User: The target is a bacterial replicative DNA helicase, possibly just one domain: MSDVMADRTPPHNIEAEQAVLGAILIDQDALTSASELLVPDSFYRTKHQKIFEVMLGLSDKGEPIDLVMMTSAMADQGLLEEVGGFLT

The starting binder is an antibody Fv: VH: EVQLVQSGAEVKKPGESLKISCKGSGYTFTNYLIGWVRQMPGKGLEWMGYILPKHGTTRYSEKFKVQVTISADKSISTAYLQWSSLKASDTAMYYCARGGDLRRFKLNLAVWGQGTLVTVSS VL: DIVMTQTPLSLSVTPGQPASISCRSSQSIDPDDFFIPFHWYLQKPGQSPQLLIYEVSNRASGVPDRFSGSGSGTDFTLKISRVEAEDVGVYYCMQSDPLSYTFGQGTKVEIK

Computed backbone of the complex, before any changes:
Amino acid sequence: MSDVMADRTPPHNIEAEQAVLGAILIDQDALTSASELLVPDSFYRTKHQKIFEVMLGLSDKGEPIDLVMMTSAMADQGLLEEVGGFLT
Amino acid sequence: EVQLVQSGAEVKKPGESLKISCKGSGYTFTNYLIGWVRQMPGKGLEWMGYILPKHGTTRYSEKFKVQVTISADKSISTAYLQWSSLKASDTAMYYCARGGDLRRFKLNLAVWGQGTLVTVSS
Amino acid sequence: DIVMTQTPLSLSVTPGQPASISCRSSQSIDPDDFFIPFHWYLQKPGQSPQLLIYEVSNRASGVPDRFSGSGSGTDFTLKISRVEAEDVGVYYCMQSDPLSYTFGQGTKVEIK
């Protein structure tokens, strides 16, 4: 059963995308380097695109990029979209 | 090698303040969350909240967010749970627990302290 | 908050026999690219809780292979293929949504 789900997910560089996002989560200065090479559309997974976009937003506000801040920001954006639309 | 060592048992009266500690060793303190879990006598486990020590960001259970303060001093690899005014109903065992590796987005409670028994009675 | 409901709350097992514990969540628990937010813990008498199974089905370090976990959506199961005396204690499921963790109420396992 689990192999069916893995087979349906295209085998792009998902692990590399997770590693980039994980590196930023531990050391947010890595975002500066990543943003010189990447934009949200550079990520294959839509969720990874949204996560990177949220990280950029937190950085622009001078706020910490950590798990709580990320999850809260994504939840707040989802709530806003629910009021004006649907969460993706 | 990875260890969480909590401060010793406490006997307090209602209205008193208290700060208990959880010292981590054998790992990079700022790469892992530290959660706090309450167990009332004869009862189950209740998640109280956690702290991300790198920036001090906290998240609380709704039940506990106005009752306790979670903090950390990363220079000595220590997390704290604090009450400004204890109640008899705070009598419980309190555990700290470390999450999994945040670089790999692991949020389980993988390593547990030995517990701190807090007794609050008149 | 997501409510985690365990059944049974108490279980008496003859040594060497299997045991099964169910945990039901009030909302679907779905894995994503980063999180599989469902785990099992064991608290042996007089001890701190210990991680038993993480992310539904992975045994924590040092956990014997007689323990297995499964499930998806709202229904999760812990199985012990052959209960031993050292397996007594209270078993808890937990969901780990980053904004709010929730434990089940616990299942006490005893040897009869």
């Amino acid at each position: 059963m689990s192999d069916v789900m893995a087979d349906r997910t295209p085998p792009h560089n998902i692990e590399a995308e997770q590693a980039v996002l994980g590196a930023i989560l531990i050391d947010q200065d890595a975002l500066t380097s990543a943003s010189e090479l990447l934009v949200p559309d550079s990520f294959y997974r839509t969720k990874h695109q949204k996560i990177f976009e949220v990280m950029l937003g937190l950085s622009d506000k001078g706020e910490p990029i950590d798990l709580v801040m990320m999850t809260s920001a994504m939840a707040d954006q989802g709530l806003l979209e629910e009021v004006g639309g649907f969460l993706t | 090698e990875v260890q969480l060592v909590q401060s010793g048992a406490e006997v307090k009266k209602p209205g008193e303040s208290l700060k208990i500690s959880c010292k981590g060793s054998g790992y990079t303190f700022t790469n892992y969350l530290i959660g706090w879990v309450r167990q009332m006598p004869g009862k189950g486990l209740e998640w109280m909240g956690y702290i991300l020590p790198k920036h001090g960001t906290t998240r609380y259970s709704e039940k506990f967010k106005v009752q306790v303060t979670i903090s950390a001093d990363k220079s000595i690899s220590t997390a704290y749970l604090q009450w400004s005014s204890l109640k008899a109903s705070d009598t419980a065992m309190y555990y700290c627990a470390r999450g999994g590796d945040l670089r790999r987005f692991k949020l389980n409670l993988a390593v547990w302290g030995q517990g701190t028994l807090v007794t609050v009675s008149s | 908050d997501i409510v985690m409901t365990q059944t049974p709350l108490s279980l008496s097992v003859t040594p060497g026999q299997p045991a099964s514990i169910s945990c039901r969540s009030s909302q679907s628990i779905d894995p994503d690219d980063f999180f599989i937010p469902f785990h099992w813990y064991l608290q042996k008498p007089g001890q701190s809780p210990q991680l038993l199974i993480y992310e539904v089905s992975n045994r924590a370090s040092g956990v014997p292979d007689r323990f297995s976990g499964s499930g998806s959506g709202t229904d999760f199961t812990l199985k012990i293929s052959r209960v031993e005396a050292e397996d007594v204690g209270v078993y808890y499921c937990m969901q780990s949504d980053p904004l709010s963790y929730t434990f089940g109420q616990g299942t006490k396992v005893e040897i009869k």

Where does it sit?

Model: It covers a largely helical surface, where hydrophobic L21, L25, I26, L67 and V68 lie among polar Q28, R45, K47 and D66. Those are target residues; binder residues carry HC or LC, for heavy or light chain, and are numbered sequentially along each. All structures and binding effects here are computed, not measured.

User: With the starting design as the reference, would the binder bind better or worse after HC L107→G?

Model: Worse, by prediction. The leucine rests against L67, and the variant cannot be placed reliably. Glycine probably costs both hydrophobic contact and loop rigidity.

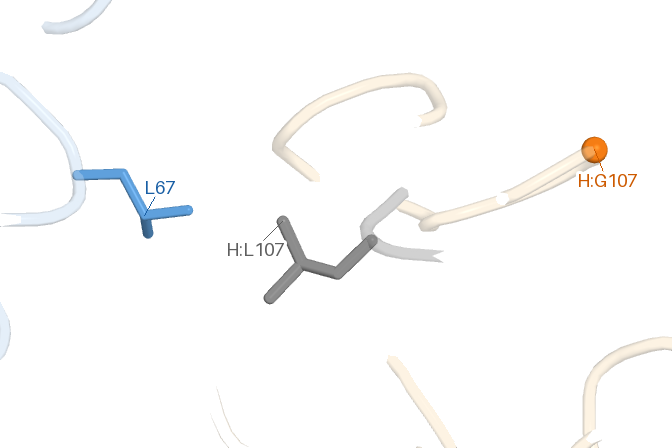
HC L107→G overlaid on the reference pose near L67, with the old side chain gray, the new orange and the target blue. Throughout, dashed lines are the polar contacts of just the one model drawn; the text follows the consensus of the predictions, so the two can differ.

User: Does HC L52→S make it a weaker binder?

Model: Not weaker, just about equivalent in the predictions, so the reference stays. Leucine lies against D66, L67 and V68, whereas serine only grazes D66 and V68, and LC F35 leaves L67. Hydrophobic bulk seems dispensable here.

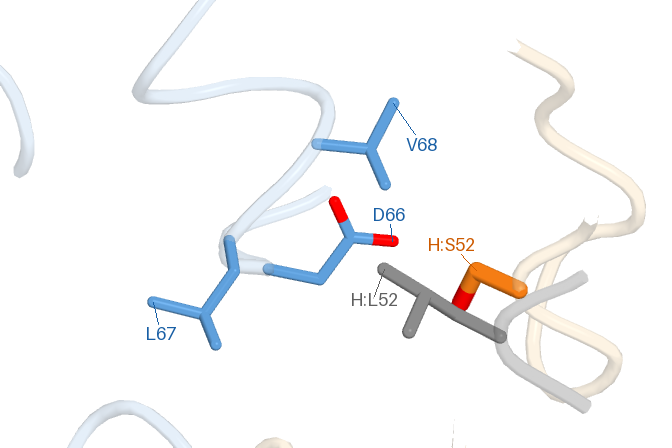
HC L52→S beside D66, L67 and V68.

User: Does the variant with HC H55→W and HC F105→N lose affinity?

Model: Yes, predicted affinity is lost. In the reference, HC H55 hydrogen-bonds to Q28 and touches P64, while HC F105 covers L21, G22 and L25. No dependable pose emerges, and either edit could be responsible.

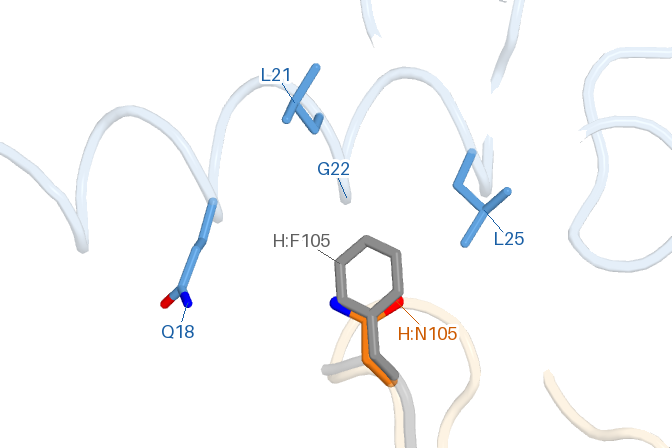
HC F105→N overlaid on the reference pose near L21, G22 and L25.

User: Would it bind better or worse after HC L52→D and LC D97→N?

Model: Better, as modelled, and this becomes the reference. LC N97 meets F86, where aspartate has no steady contact. HC D52 gives up L67 and V68 but stays against D66, a normally unfavorable pairing of like charges. Meanwhile, HC H55 gains a hydrogen bond to D66, and HC R59 one to S72. These gains may outweigh the repulsion, but neither edit can be credited alone.

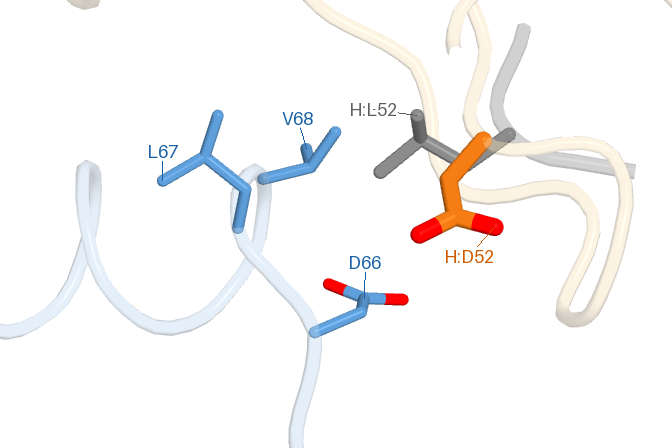
HC L52→D beside D66, L67 and V68.

User: Does HC G99→I weaken binding?

Model: No, it is predicted to be stronger, in fact, and the edit joins the reference. Neither residue steadily touches the target, but HC L33 and LC P98 now reach L67, and HC R59 reaches T71. Isoleucine may brace the loops from within.

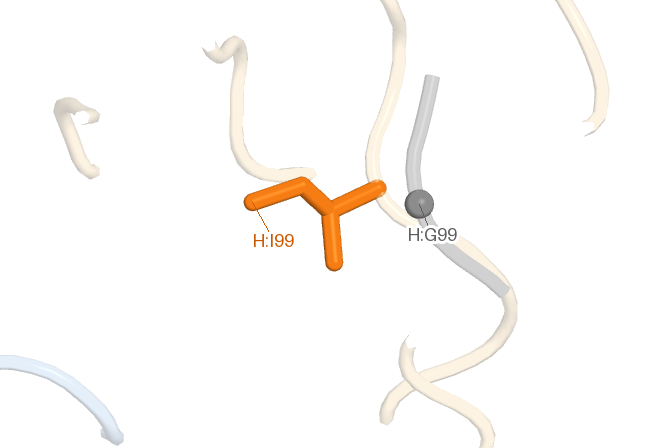
HC G99→I, with no target residue close enough to draw.

User: Does combining HC F105→Y, HC L107→I, LC S28→K and LC P37→G lose affinity?

Model: Yes, computed affinity falls. HC Y105 keeps L25 but loses L21 and G22, while HC I107 retains L67. LC K28 remains peripheral, and LC G37 loses a faint touch on V83. Despite new contacts elsewhere, the salt bridges from LC D32 to K47 and LC D33 to R45 disappear, which may contribute.

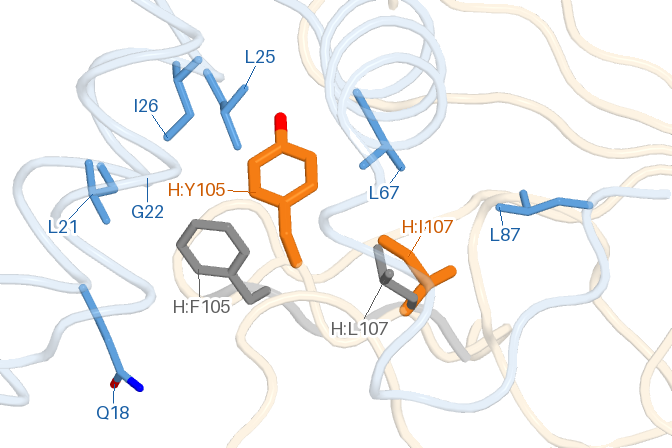
HC F105→Y and HC L107→I near L21, G22, L25 and L67.

User: Would it bind better or worse after HC H55→N?

Model: Worse, the prediction suggests. Asparagine keeps P64 and the hydrogen bond to D66 but misses Q28, perhaps being too short to bridge both partners. LC D33 also loses its salt bridge, and LC P98 leaves L67.

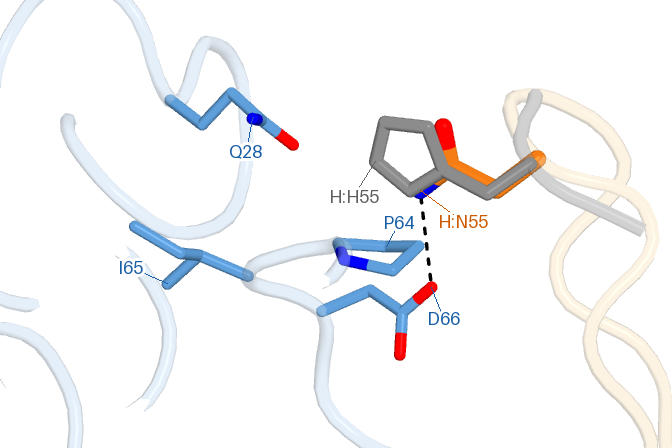
HC H55→N beside Q28, P64 and D66.

User: Might HC T57→W make it a weaker binder?

Model: Yes, a far weaker one is predicted. Threonine hydrogen-bonds to D66 and nestles among P64, V68 and M69. The variant has no trustworthy pose; tryptophan lacks the hydroxyl and probably cannot fit.

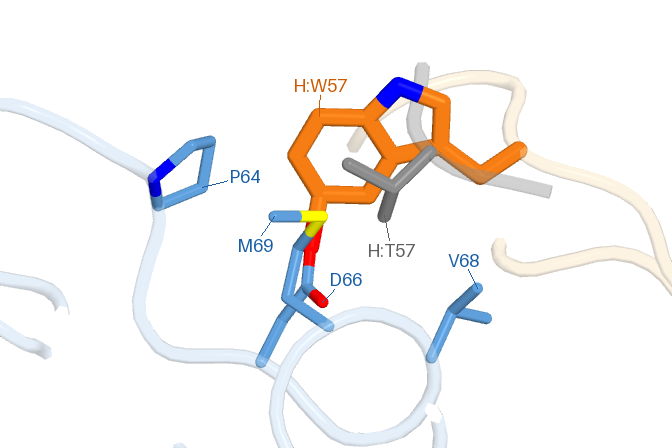
HC T57→W beside P64, D66, V68 and M69.

User: Does the HC R103→N variant lose affinity?

Model: Yes, a loss is expected. Arginine lies against I26, whereas asparagine only brushes Q18, G22 and I26. Arginine's long hydrocarbon stem likely suits that hydrophobic spot.

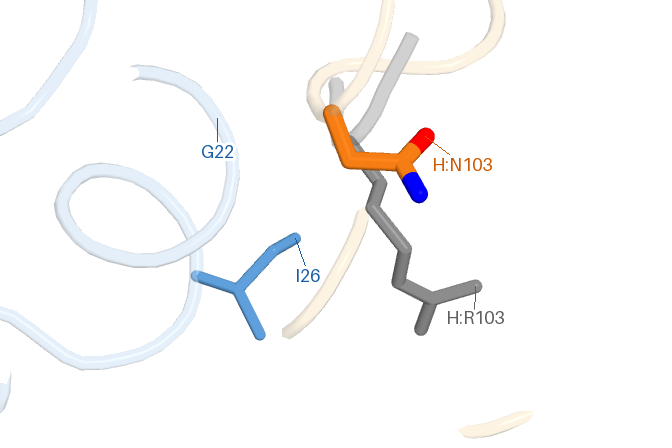
HC R103→N beside G22 and I26.

User: Would it bind better or worse after HC N31→G, HC Y50→F, HC L107→V and LC L99→G?

Model: Far worse, as computed. HC F50 keeps V68, but HC G31 loses a light touch on I26, HC V107 leaves L67, and LC G99 scarcely reaches T71. Shortening several side chains probably thins the interface.

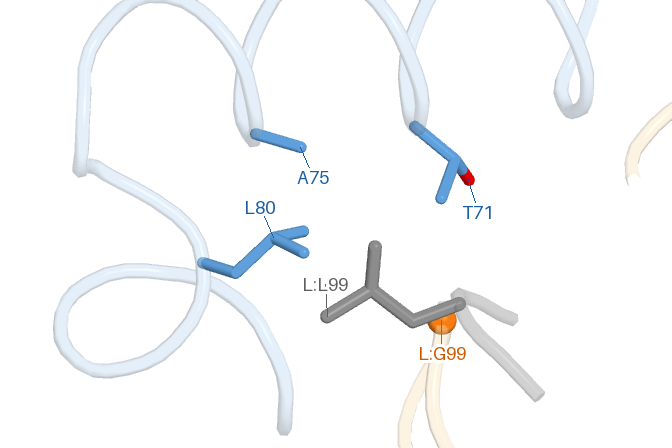
LC L99→G near T71, A75 and L80.

User: Is it a weaker binder with HC N31→D, HC Y50→R, HC R103→H and LC S28→V?

Model: Yes, much weaker by prediction. In the reference, HC Y50 meets V68 and HC R103 meets I26, while the other two positions only skim the target. Charge beside V68 or shorter reach toward I26 could hurt, but without a reliable pose the cause stays open.

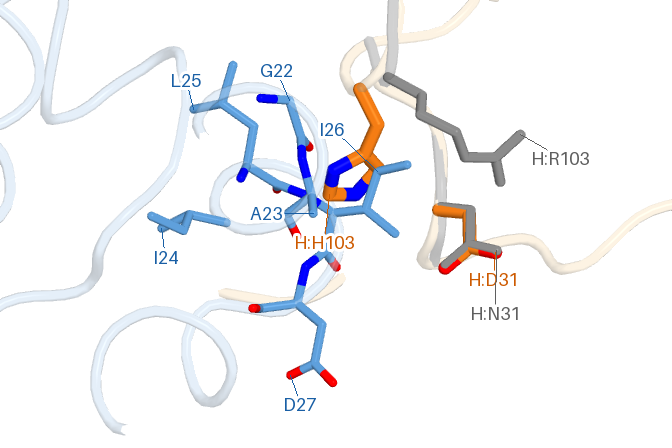
HC R103→H and HC N31→D overlaid on the reference pose near G22, I26 and D27.

User: Does the LC L99→W variant lose affinity?

Model: Yes, modelled affinity drops. Leucine sits on T71; tryptophan instead meets L80, E81 and G84, and the binder shifts. New contacts with F86 and L87 apparently fail to repay losing both salt bridges and LC P98's contact with T71.

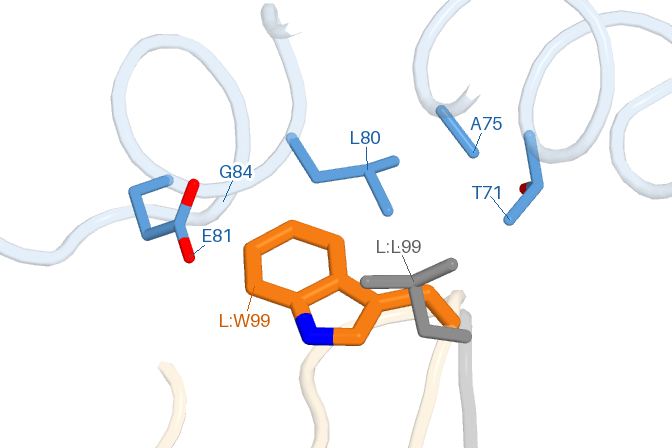
LC L99→W near T71, L80, E81 and G84.

User: Would it bind better or worse after LC I29→L, LC P37→H, LC P98→L and LC L99→E?

Model: Worse, according to the prediction. LC L29 and LC H37 lose V83. LC L98 and LC E99 leave T71 for L80, the former also keeping L67 and reaching M74. The binder shifts, separating HC L107 from L67 and LC D32 from K47, which may explain the cost.

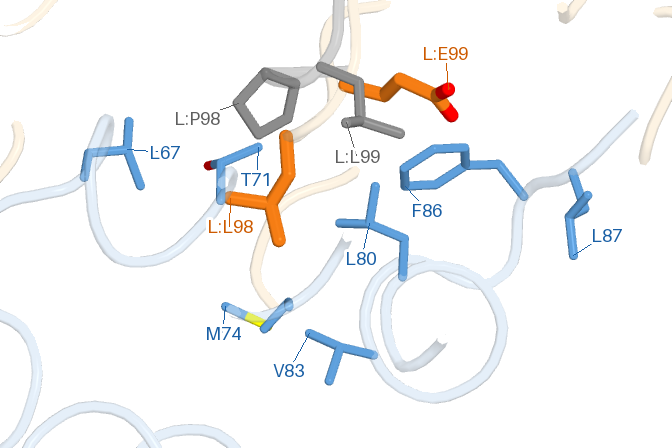
LC P98→L and LC L99→E near L67, T71, M74 and L80.

User: Does HC F105→Y alone make it weaker?

Model: Yes, far weaker as modelled. The ring abandons L21, G22 and L25 for L87, and LC F34 loses H48. That nonpolar patch may tolerate a hydroxyl poorly. The earlier combination containing this edit suffers less, so context seems to matter.

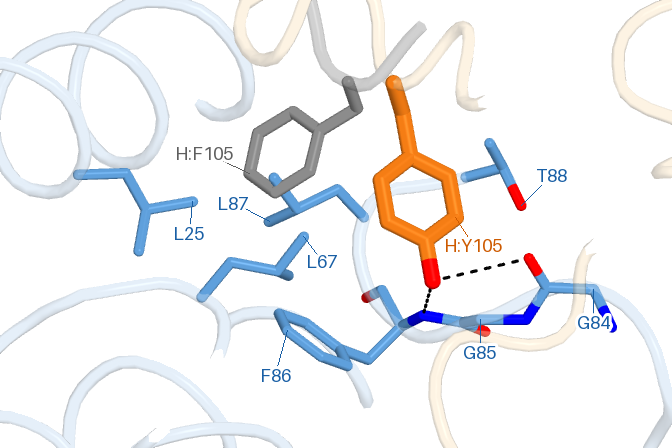
HC F105→Y near L25, L67 and L87.

User: Does the variant with HC N31→D, HC D52→S, HC N108→D and LC F38→L lose affinity?

Model: No, it gains predicted affinity and becomes the reference. HC S52 replaces the like-charge pairing with a hydrogen bond to D66, and HC D31 sits more firmly on I26. The other two positions make no steady contact before or after. HC Y50 gains L67, HC L107 trades L67 for L87, and HC F105 loses L25. Relieved repulsion plausibly helps, though no edit is isolated.

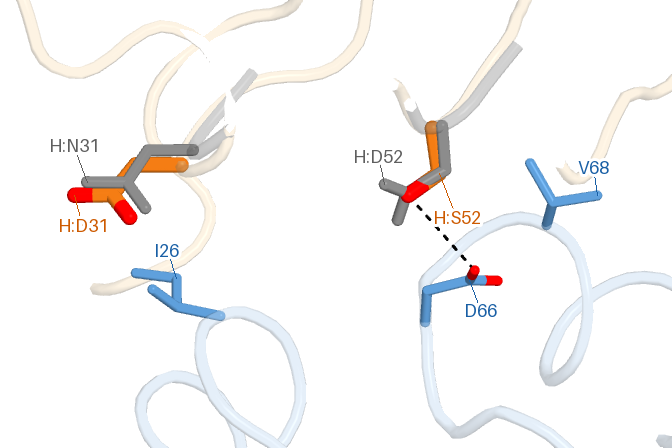
HC D52→S and HC N31→D near I26, D66 and V68.

User: Which design is best overall?

Model: That reference, which has a confidently modelled interface and is predicted to bind far better than the start. Relative to the start, it carries HC N31→D, HC L52→S, HC G99→I, HC N108→D, LC F38→L and LC D97→N.

Its sequence is: VH: EVQLVQSGAEVKKPGESLKISCKGSGYTFTDYLIGWVRQMPGKGLEWMGYISPKHGTTRYSEKFKVQVTISADKSISTAYLQWSSLKASDTAMYYCARIGDLRRFKLDLAVWGQGTLVTVSS VL: DIVMTQTPLSLSVTPGQPASISCRSSQSIDPDDFFIPLHWYLQKPGQSPQLLIYEVSNRASGVPDRFSGSGSGTDFTLKISRVEAEDVGVYYCMQSNPLSYTFGQGTKVEIK

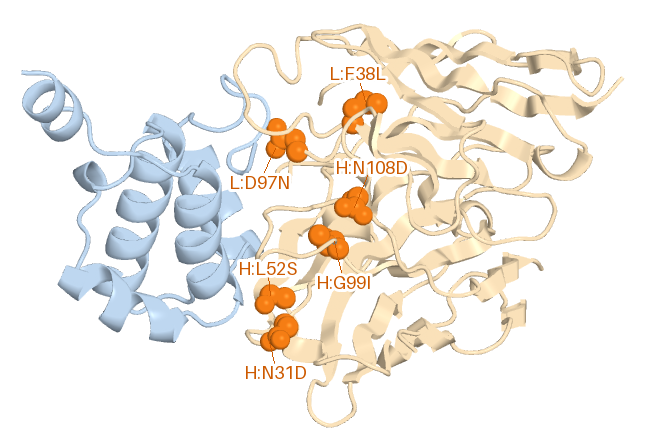
The final complex, with the target pale blue, the binder pale orange and changed side chains as orange spheres.

User: What does this target want from a binder?

Model: The predictions favor hydrogen-bond donors around D66: small hydroxyls at HC S52 and HC T57, and HC H55, which also reaches Q28. They favor nonpolar cover from HC F105 on L21 and L87, HC L107 on L87, the long HC R103 on I26, and HC Y50, LC P98 and LC L99 across L67, V68 and T71. Hydrophobic HC I99 seems to help indirectly. At the edge, the best design pairs acidic LC D33 with K47 and neutral LC N97 with the G84 backbone.

They disfavor tryptophan at HC 57 or LC 99, tyrosine at HC 105, asparagine at HC 55 or HC 103, and glycine at HC 107. New contacts tend not to pay when they shift the binder and break its salt bridges.